# Nanobody replacements at the surface of DsrE

The target is DsrE, a bacterial sulfur reduction protein. The site spans two helical stretches and the neighbouring strands and loops. All structures and binding effects here are model predictions, so experiments could tell a different story.

Target sequence: MGKTKTRESEKPTEKDTEKLFVVLCVTGFEKIANARSALMFASLAAAADFKTILFCLQNAVDIMVKGAIEENERPEPGVPTLAQRLEEALEMGVEIQCCTQTMANKHITEDDLIPQVKAAGAMNLIVLATEAEGTLCF

Starting nanobody (VHH): QVQLQESGGGLVQPGGSLRLSCAASGFTLNSPAMSWVRQAPGEGREWVSSIMGSSGRIYYADSVKGRFTIARDNVKNTLYLLMDSLKSDDTAVYYCARKEPGTNKSSWGQGTQVTVSS

Computed backbone of the complex, before any changes:
Amino acid sequence: MGKTKTRESEKPTEKDTEKLFVVLCVTGFEKIANARSALMFASLAAAADFKTILFCLQNAVDIMVKGAIEENERPEPGVPTLAQRLEEALEMGVEIQCCTQTMANKHITEDDLIPQVKAAGAMNLIVLATEAEGTLCF
Amino acid sequence: QVQLQESGGGLVQPGGSLRLSCAASGFTLNSPAMSWVRQAPGEGREWVSSIMGSSGRIYYADSVKGRFTIARDNVKNTLYLLMDSLKSDDTAVYYCARKEPGTNKSSWGQGTQVTVSS
């Protein structure tokens, strides 16, 4: 270990990004502004160097179905769209998970989901929230 | 192989300005999200600014909004952080970071020191 090598001067590799942040979203097309906020804060957490999971329950799962945003959102000029927020979240590396029980209740399969979105069980949310440095709910 | 090299740091008086550069190689700068992150001695990392690759949308931390400007030059494949009205609280090592597509992982440069002191 060299004298010129300190933790502050020797800086980050891919291994250093292990802090976890979890965003829970239960809101879907019934309150698009809330869903936009969930995606925005997930993107901001990822920008702040957190490993970031957006976990979708209930009506939030509907947002993640192929074609659903295109069918259900009416863009307003000057207002960020849900589609834009989703694209930005994915670009920032946010991992989006949909609750398997919600999917089963709504008859949604993994093949119905946007390709980058994963299915995950409810216990996975508990484990993630327990390990997270922070959690926000929308 | 992705490489990022920051430069342009230095010693500046309060109220002064600096332009940081991050030269990128091994990828095209306009496709991934790019960020500036800073770390003061003995503190955690603080996110400063990001620019989205696809949309070009720009975000700033509240602490720097109105004083700092992120920009990219796709011809030179270089990311910039233009810093105006510098304060002592801006003293830190500044890193540029590239988000790995489809993951929560980032690639980082080695950093450039900015010191704001009278």
């Amino acid at each position: 270990m060299g004298k010129t090598k300190t933790r502050e001067s020797e800086k980050p590799t891919e291994k250093d990004t292990e802090k976890l942040f979890v965003v829970l979203c239960v809101t879907g097309f019934e309150k698009i502004a809330n869903a936009r906020s969930a995606l925005m804060f997930a993107s901001l957490a990822a920008a702040a160097d957190f490993k970031t999971i957006l976990f979708c329950l209930q009506n939030a799962v509907d947002i993640m179905v192929k074609g659903a945003i295109e069918e259900n959102e009416r863009p307003e000029p000057g207002v960020p769209t849900l589609a834009q927020r989703l694209e930005e979240a994915l670009e920032m590396g946010v991992e989006i998970q949909c609750c398997t029980q919600t999917m089963a209740n709504k008859h949604i399969t993994e093949d119905d989901l946007i390709p980058q979105v994963k299915a995950a069980g409810a216990m996975n949310l508990i484990v993630l929230a327990t390990e997270a440095e922070g959690t926000l709910c929308f | 192989q992705v490489q990022l090299q920051e430069s342009g740091g230095g010693l500046v008086q309060p109220g002064g300005s600096l332009r940081l550069s991050c030269a990128a190689s091994g990828f095209t700068l306009n496709s991934p999200a790019m960020s500036w992150v800073r770390q003061a001695p003995g503190e955690g990392r603080e996110w400063v600014s990001s620019i989205m690759g696809s949309s070009g949308r720009i975000y700033y931390a509240d602490s720097v909004k109105g004083r700092f400007t992120i920009a990219r030059d796709n011809v030179k494949n270089t990311l910039y952080l233009l810093m105006d009205s510098l304060k002592s609280d801006d003293t830190a090592v500044y890193y540029c970071a590239r988000k790995e597509p489809g993951t929560n992982k980032s690639s980082w440069g080695q950093g450039t020191q900015v010191t704001v002191s009278s």

Numbering is sequential along each chain, with no antibody scheme. Residues belong to the binder unless labelled as the target's.

## P32A and P101R

Neither P32 in CDR1 nor P101 in CDR3 touches the target consistently. Carrying both replacements, the modelled complex appears far more stable than the starting one.

A32 makes no lasting contact, but R101 forms a salt bridge with target E87, rests against target L90 and hydrogen-bonds to target Q116. The pose shifts, and T103 and N104 gain backbone bonds to target G93. Arginine plausibly suits this acidic spot, though the replacements are not tested separately. This mutant becomes the parent sequence.

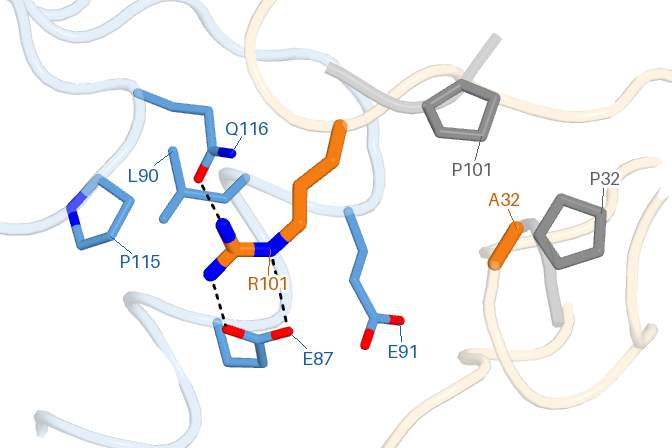
P101R and P32A with target E87, L90 and Q116, showing old side chains in gray, new ones in orange and target residues in blue. Each close-up shows one of several predicted models, with close polar atoms joined by dashes; the text follows the consensus of the predictions, so the two can differ.

## A33R, K99R and S106D

A33 in CDR1 touches target E91, while in CDR3, K99 touches target M92 and S106 has no regular partner. One would expect this mutant to bind more weakly than the parent sequence.

Both arginines hydrogen-bond to the target backbone, and D106 finds nothing. The binder moves, losing the bond from S55 to target E88 and both backbone bonds to target G93, which may outweigh the gains.

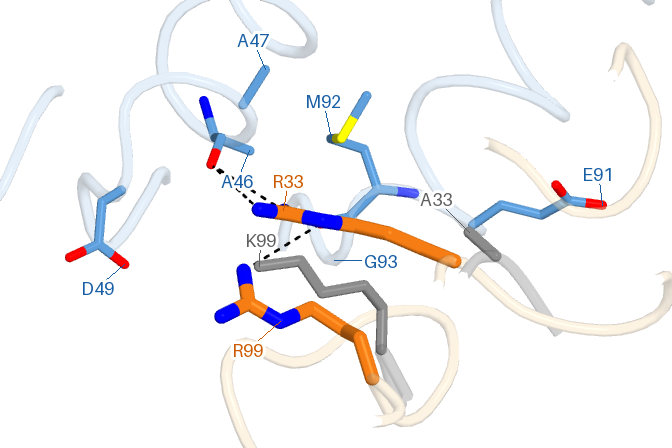
K99R and A33R with target A46, E91, M92 and G93.

## S50I and S106Y

S50 in CDR2 only grazes target M92, and S106 is unengaged. Predicted affinity class for this pair: severely compromised.

I50 contacts target A47 and M92, and Y106 bonds to the backbone of target A46. In the shifted pose, R101 loses target L90 and Q116, so the added bulk may displace CDR3.

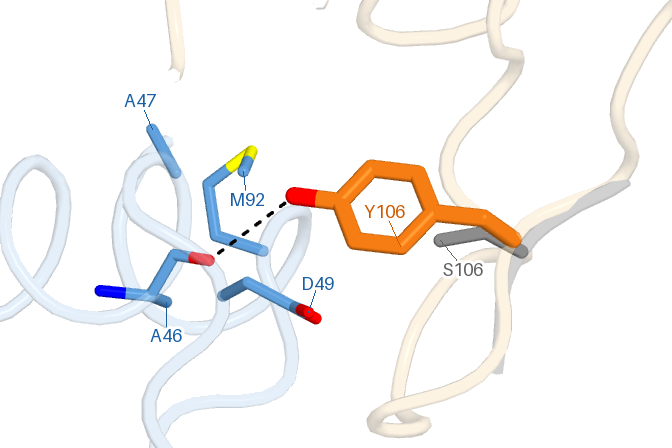
S106Y near target A46, A47 and D49, with the old binder laid onto the new pose.

## R57E, K99V and N104M

R57 in CDR2 pairs with target E88, close to target R85, and K99 touches target M92. N104 in CDR3 lies against target K51 and bonds to the backbone of target T52 and G93. After these replacements, the computed affinity is much lower.

V99 keeps its neighbour, and M104 spreads along the target strands without asparagine's original bonds. E57 puts a negative charge beside target E88, and exchanging attraction for repulsion probably contributes.

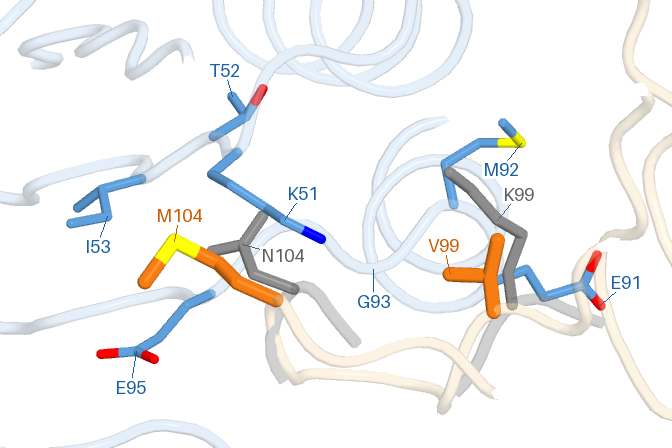
N104M and K99V with target K51, I53, M92 and E95.

## S54H and G102F

S54 in CDR2 bonds to target E91 through both side chain and backbone, while G102 in CDR3 shares a backbone bond with target L90. With these replacements, the model suggests, the binder may well bind less avidly.

F102 keeps its backbone bond and leans on target L90 and Q116, but R101 loses its bond to that glutamine. H54 retains only the backbone link. The new packing seemingly fails to repay the lost polar contacts.

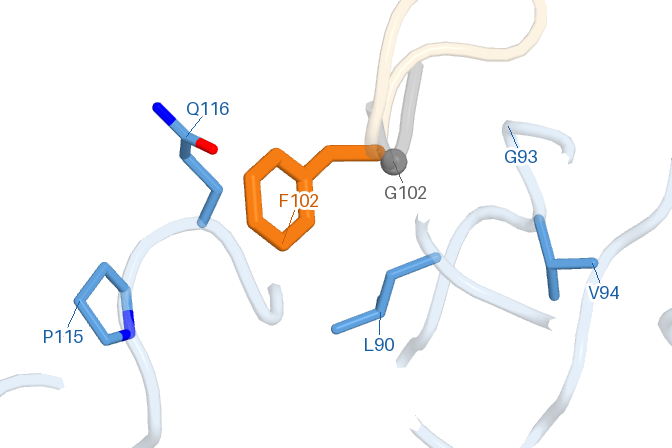
G102F with target L90, G93 and Q116.

## E100R and R101W

In CDR3, E100 brushes target L90 and G93, and R101 engages target E87, L90 and Q116. Next to the parent sequence, this mutant is predicted to bind far worse.

The pose changes, and R100 pairs with target E14. W101 covers arginine's old patch without its salt bridge or hydrogen bond, suggesting that coverage alone is insufficient.

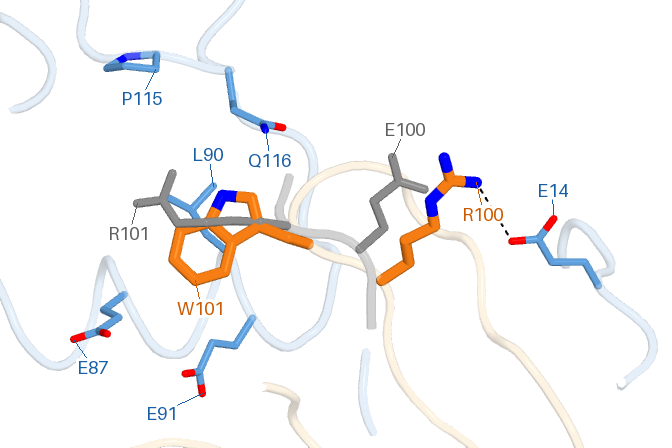
R101W and E100R with target E14, E87, L90 and Q116.

## R101I and K105H

R101, the partner of target E87, changes along with K105, a CDR3 residue without lasting contacts. Carrying this pair, the modelled complex appears much less stable than that of the parent sequence.

I101 touches target L90 and Q116, and H105 stays unengaged. Isoleucine offers neither charge nor a side-chain hydrogen bond, a likely part of the cost.

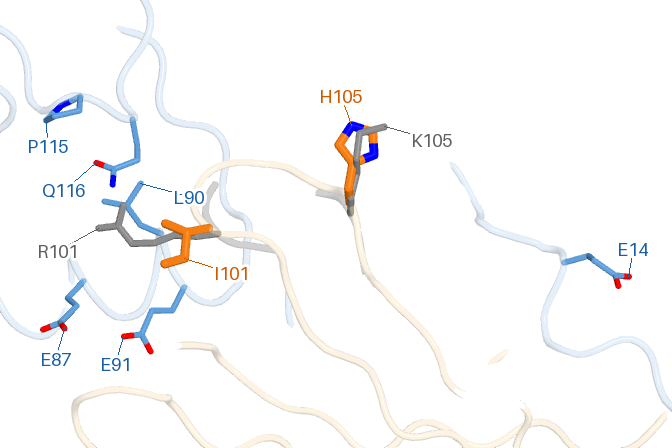
R101I and K105H with target E14, E87, L90 and Q116.

## S55T, R57Y and R101P

S55 and R57 in CDR2 both hold target E88, and R101 holds target E87. One would expect this mutant to bind far more weakly than the parent sequence.

T55 keeps the hydrogen bond and reaches target Q84, Y57 lies against target R85 and E88, and P101 loses contact. Removing both salt bridges probably overwhelms any packing gain.

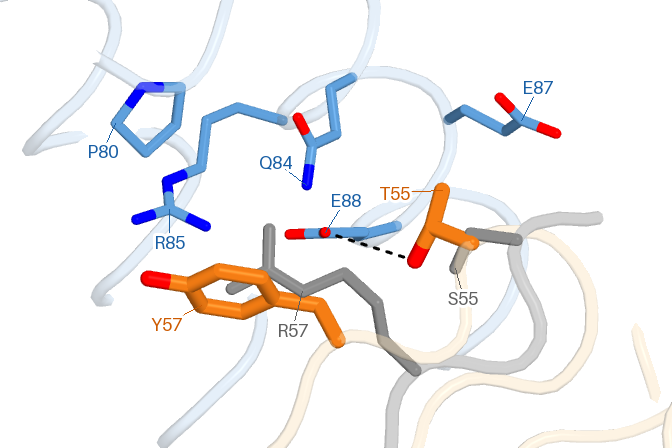
R57Y and S55T with target Q84, R85 and E88.

## R101P and S106Y

R101 contacts target E87, L90 and Q116, whereas S106 has no regular partner. Predicted affinity class for this combination: heavily compromised.

P101 merely skims target E91, and Y106 again bonds to the backbone of target A46. The pose shifts and CDR3 loses further hydrogen bonds, consistent with a loop missing its anchor, although tyrosine may share the blame.

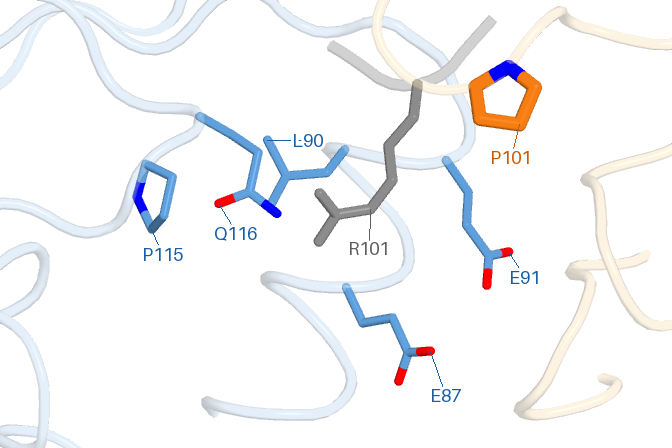
R101P with target E87, L90, E91 and Q116.

## M52F, S55T and T103N

In CDR2, M52 rests on target E88 and M92, and S55 bonds to target E88. T103 in CDR3 shares a backbone bond with target G93. After these replacements, the predicted affinity is higher.

Those contacts all survive, while F52 adds target S43 and T55 adds target Q84. Slightly larger side chains may fill spare room without disturbing the pose. All three enter the parent sequence.

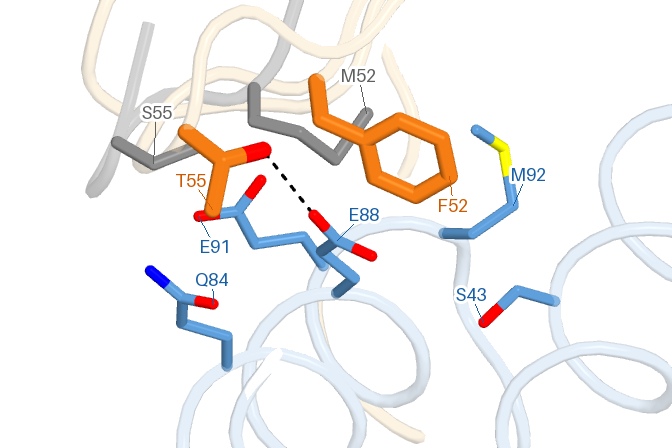
M52F and S55T with target S43, Q84, E88 and M92.

## G53Y and R101Y

The backbone of G53 in CDR2 bonds to target E91, and R101 still pairs with target E87. With two tyrosines here, the binder may well bind far less avidly, according to the prediction.

The model cannot place this mutant reliably, so no contacts are available to explain the result.

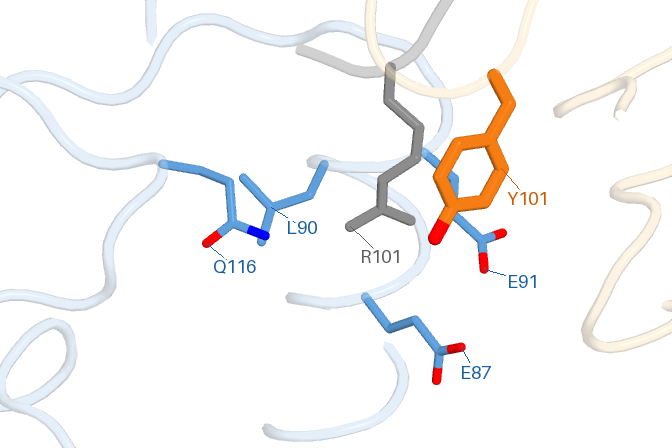
R101Y with target E87, L90, E91 and Q116.

## N104Y and K105H

N104 contacts target K51, T52 and G93, while K105 has no steady partner. Next to the parent sequence, this mutant is predicted to bind about equally well.

Y104 settles against target E18, F50 and K51, and its backbone bonds to target E95. This may offset the lost bonds to target T52 and G93. H105 remains free, and neither replacement is kept.

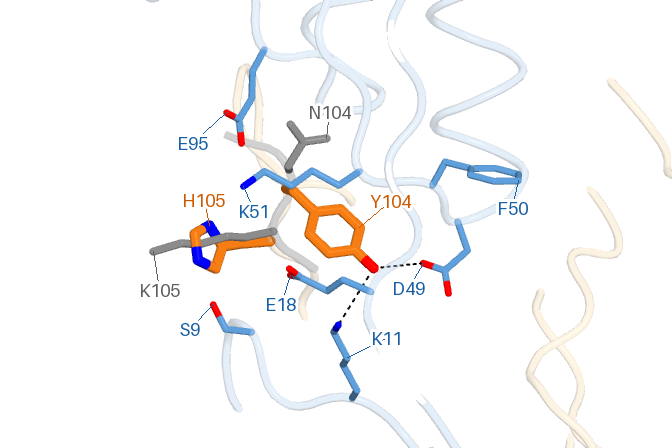
N104Y and K105H with target E18, F50, K51 and E95.

## S35A and G102R

S35 in CDR1 just reaches target M92, and G102 bonds to the backbone of target L90. Carrying these replacements, the computed complex appears less stable than that of the parent sequence.

Neither new residue holds a contact, and neighbouring CDR3 bonds to target G93 and Q116 disappear. Glycine's small size or flexibility may help this loop sit properly.

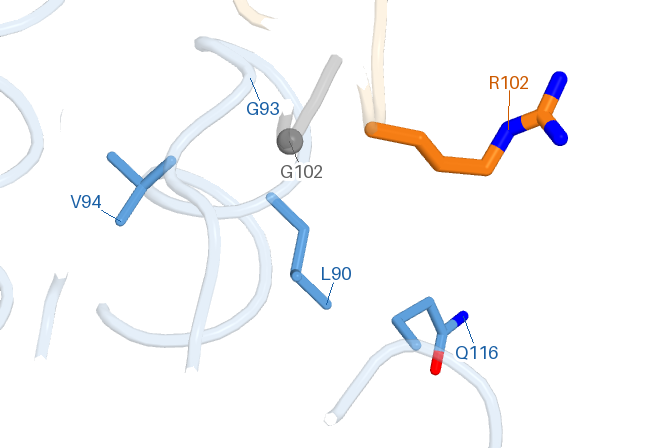
G102R with target L90, G93 and Q116.

## S50V, S54R and K105I

S50 lightly touches target A47 and M92, S54 bonds to target E91, and K105 is free. One would expect this mutant to bind more weakly than the parent sequence.

V50 meets target M92, I105 finds nothing, and R54 gains a salt bridge with target E87. Serine's side-chain bond is lost, as are those from R101 to target Q116 and N103 to target G93. Perhaps R54 competes with R101 around the same glutamate.

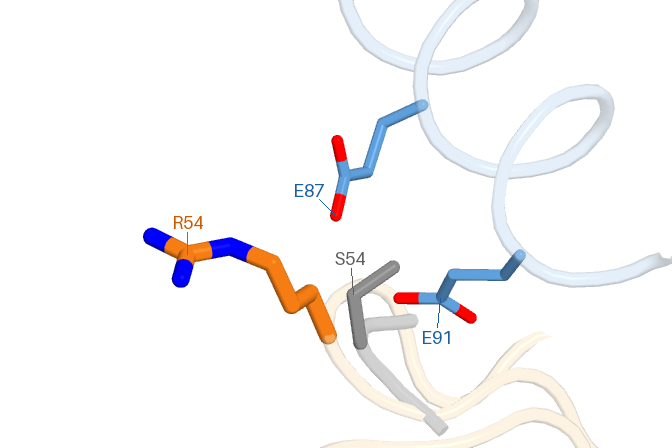
S54R with target E87 and E91.

## R57W and N104V

R57 pairs with target E88, and N104 bonds to target T52 and G93. Predicted affinity class for these replacements: strongly compromised.

W57 hardly reaches target E88, and V104 keeps only the contact with target K51. The likely problem is giving up polar interactions with no new packing in return.

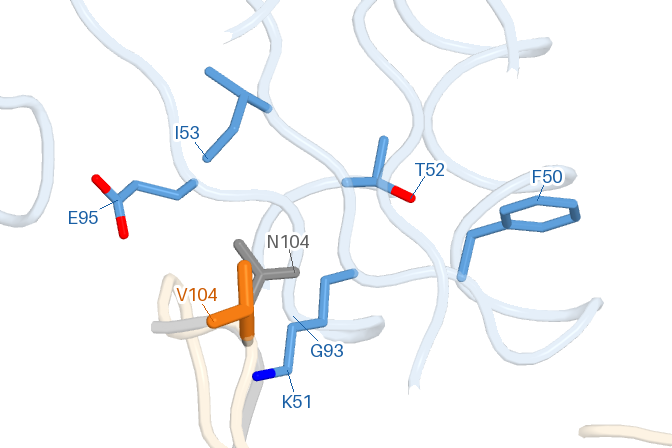
N104V with target K51, T52 and G93.

## S35W and S106R

S35 has only a glancing contact with target M92, and S106 has none that persists. After both replacements, the modelled affinity is higher.

W35 nestles against target A46, A47, D49 and M92, with hydrogen bonding to the alanines' backbone. R106 forms salt bridges with target E18 and D49. The pose shifts and A33 and G53 release target E91, but filling space and matching charge apparently more than compensate. Both replacements join the parent sequence.

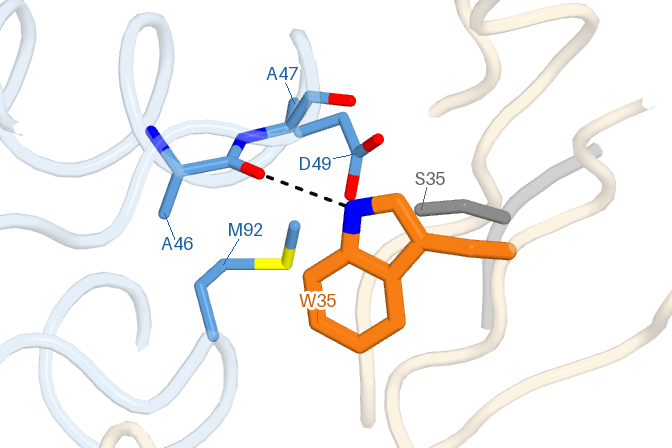
S35W with target A46, A47, D49 and M92.

## W35S and F52I

W35 covers the patch around target A46 and A47, and F52 touches target S43, A47, E88 and M92. With these replacements, the modelled binder may well bind less avidly.

S35 has no lasting contact, and I52 keeps only target E88 and M92. Although A33 and G53 regain target E91, the lost aromatic packing seems to matter more.

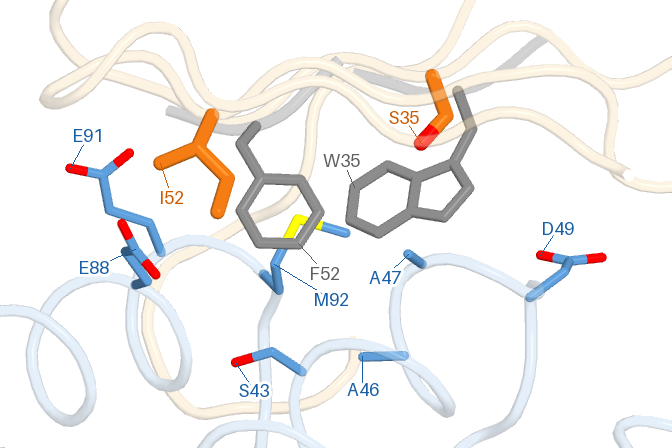
F52I and W35S with target S43, A47, E88 and M92.

## The resulting design and what DsrE favors

The best design carries P32A, S35W, M52F, S55T, P101R, T103N and S106R. It is predicted to bind far better than the start, with a confidently modelled interface.

Final sequence: QVQLQESGGGLVQPGGSLRLSCAASGFTLNSAAMWWVRQAPGEGREWVSSIFGSTGRIYYADSVKGRFTIARDNVKNTLYLLMDSLKSDDTAVYYCARKERGNNKRSWGQGTQVTVSS

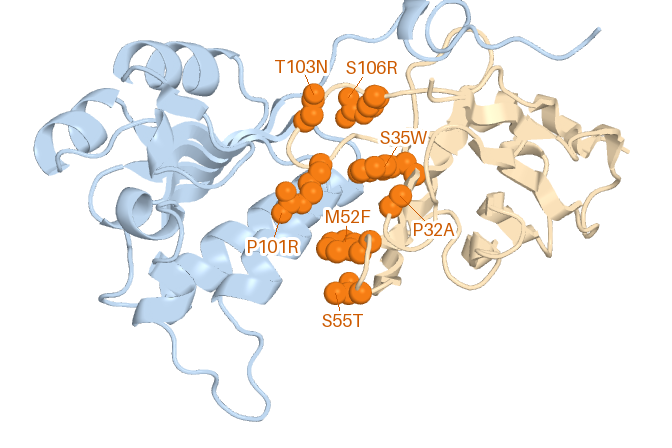
The whole final complex, with the target pale blue, the binder pale orange and side chains that differ from the start as orange spheres.

The predictions favor arginines facing the acidic side chains: R101 at target E87, R57 at target E88, and R106 at target E18 and D49. They also favor aromatic W35 and F52 over the nonpolar patch around target A47 and M92. Small hydroxyl residues suit positions 50, 54 and 55, while G102, N103 and N104 bond backbone to backbone with target L90 and G93. Position 104 also appears to tolerate tyrosine.

Because the replacements come in groups, each preference is an inference. Still, every mutant that removes R57 or R101 is predicted to bind far worse, making those the clearest changes to avoid. The predictions also discourage branched hydrophobic residues at 50, bulk at 54 or 102, and adding arginines where they disrupt existing hydrogen bonds.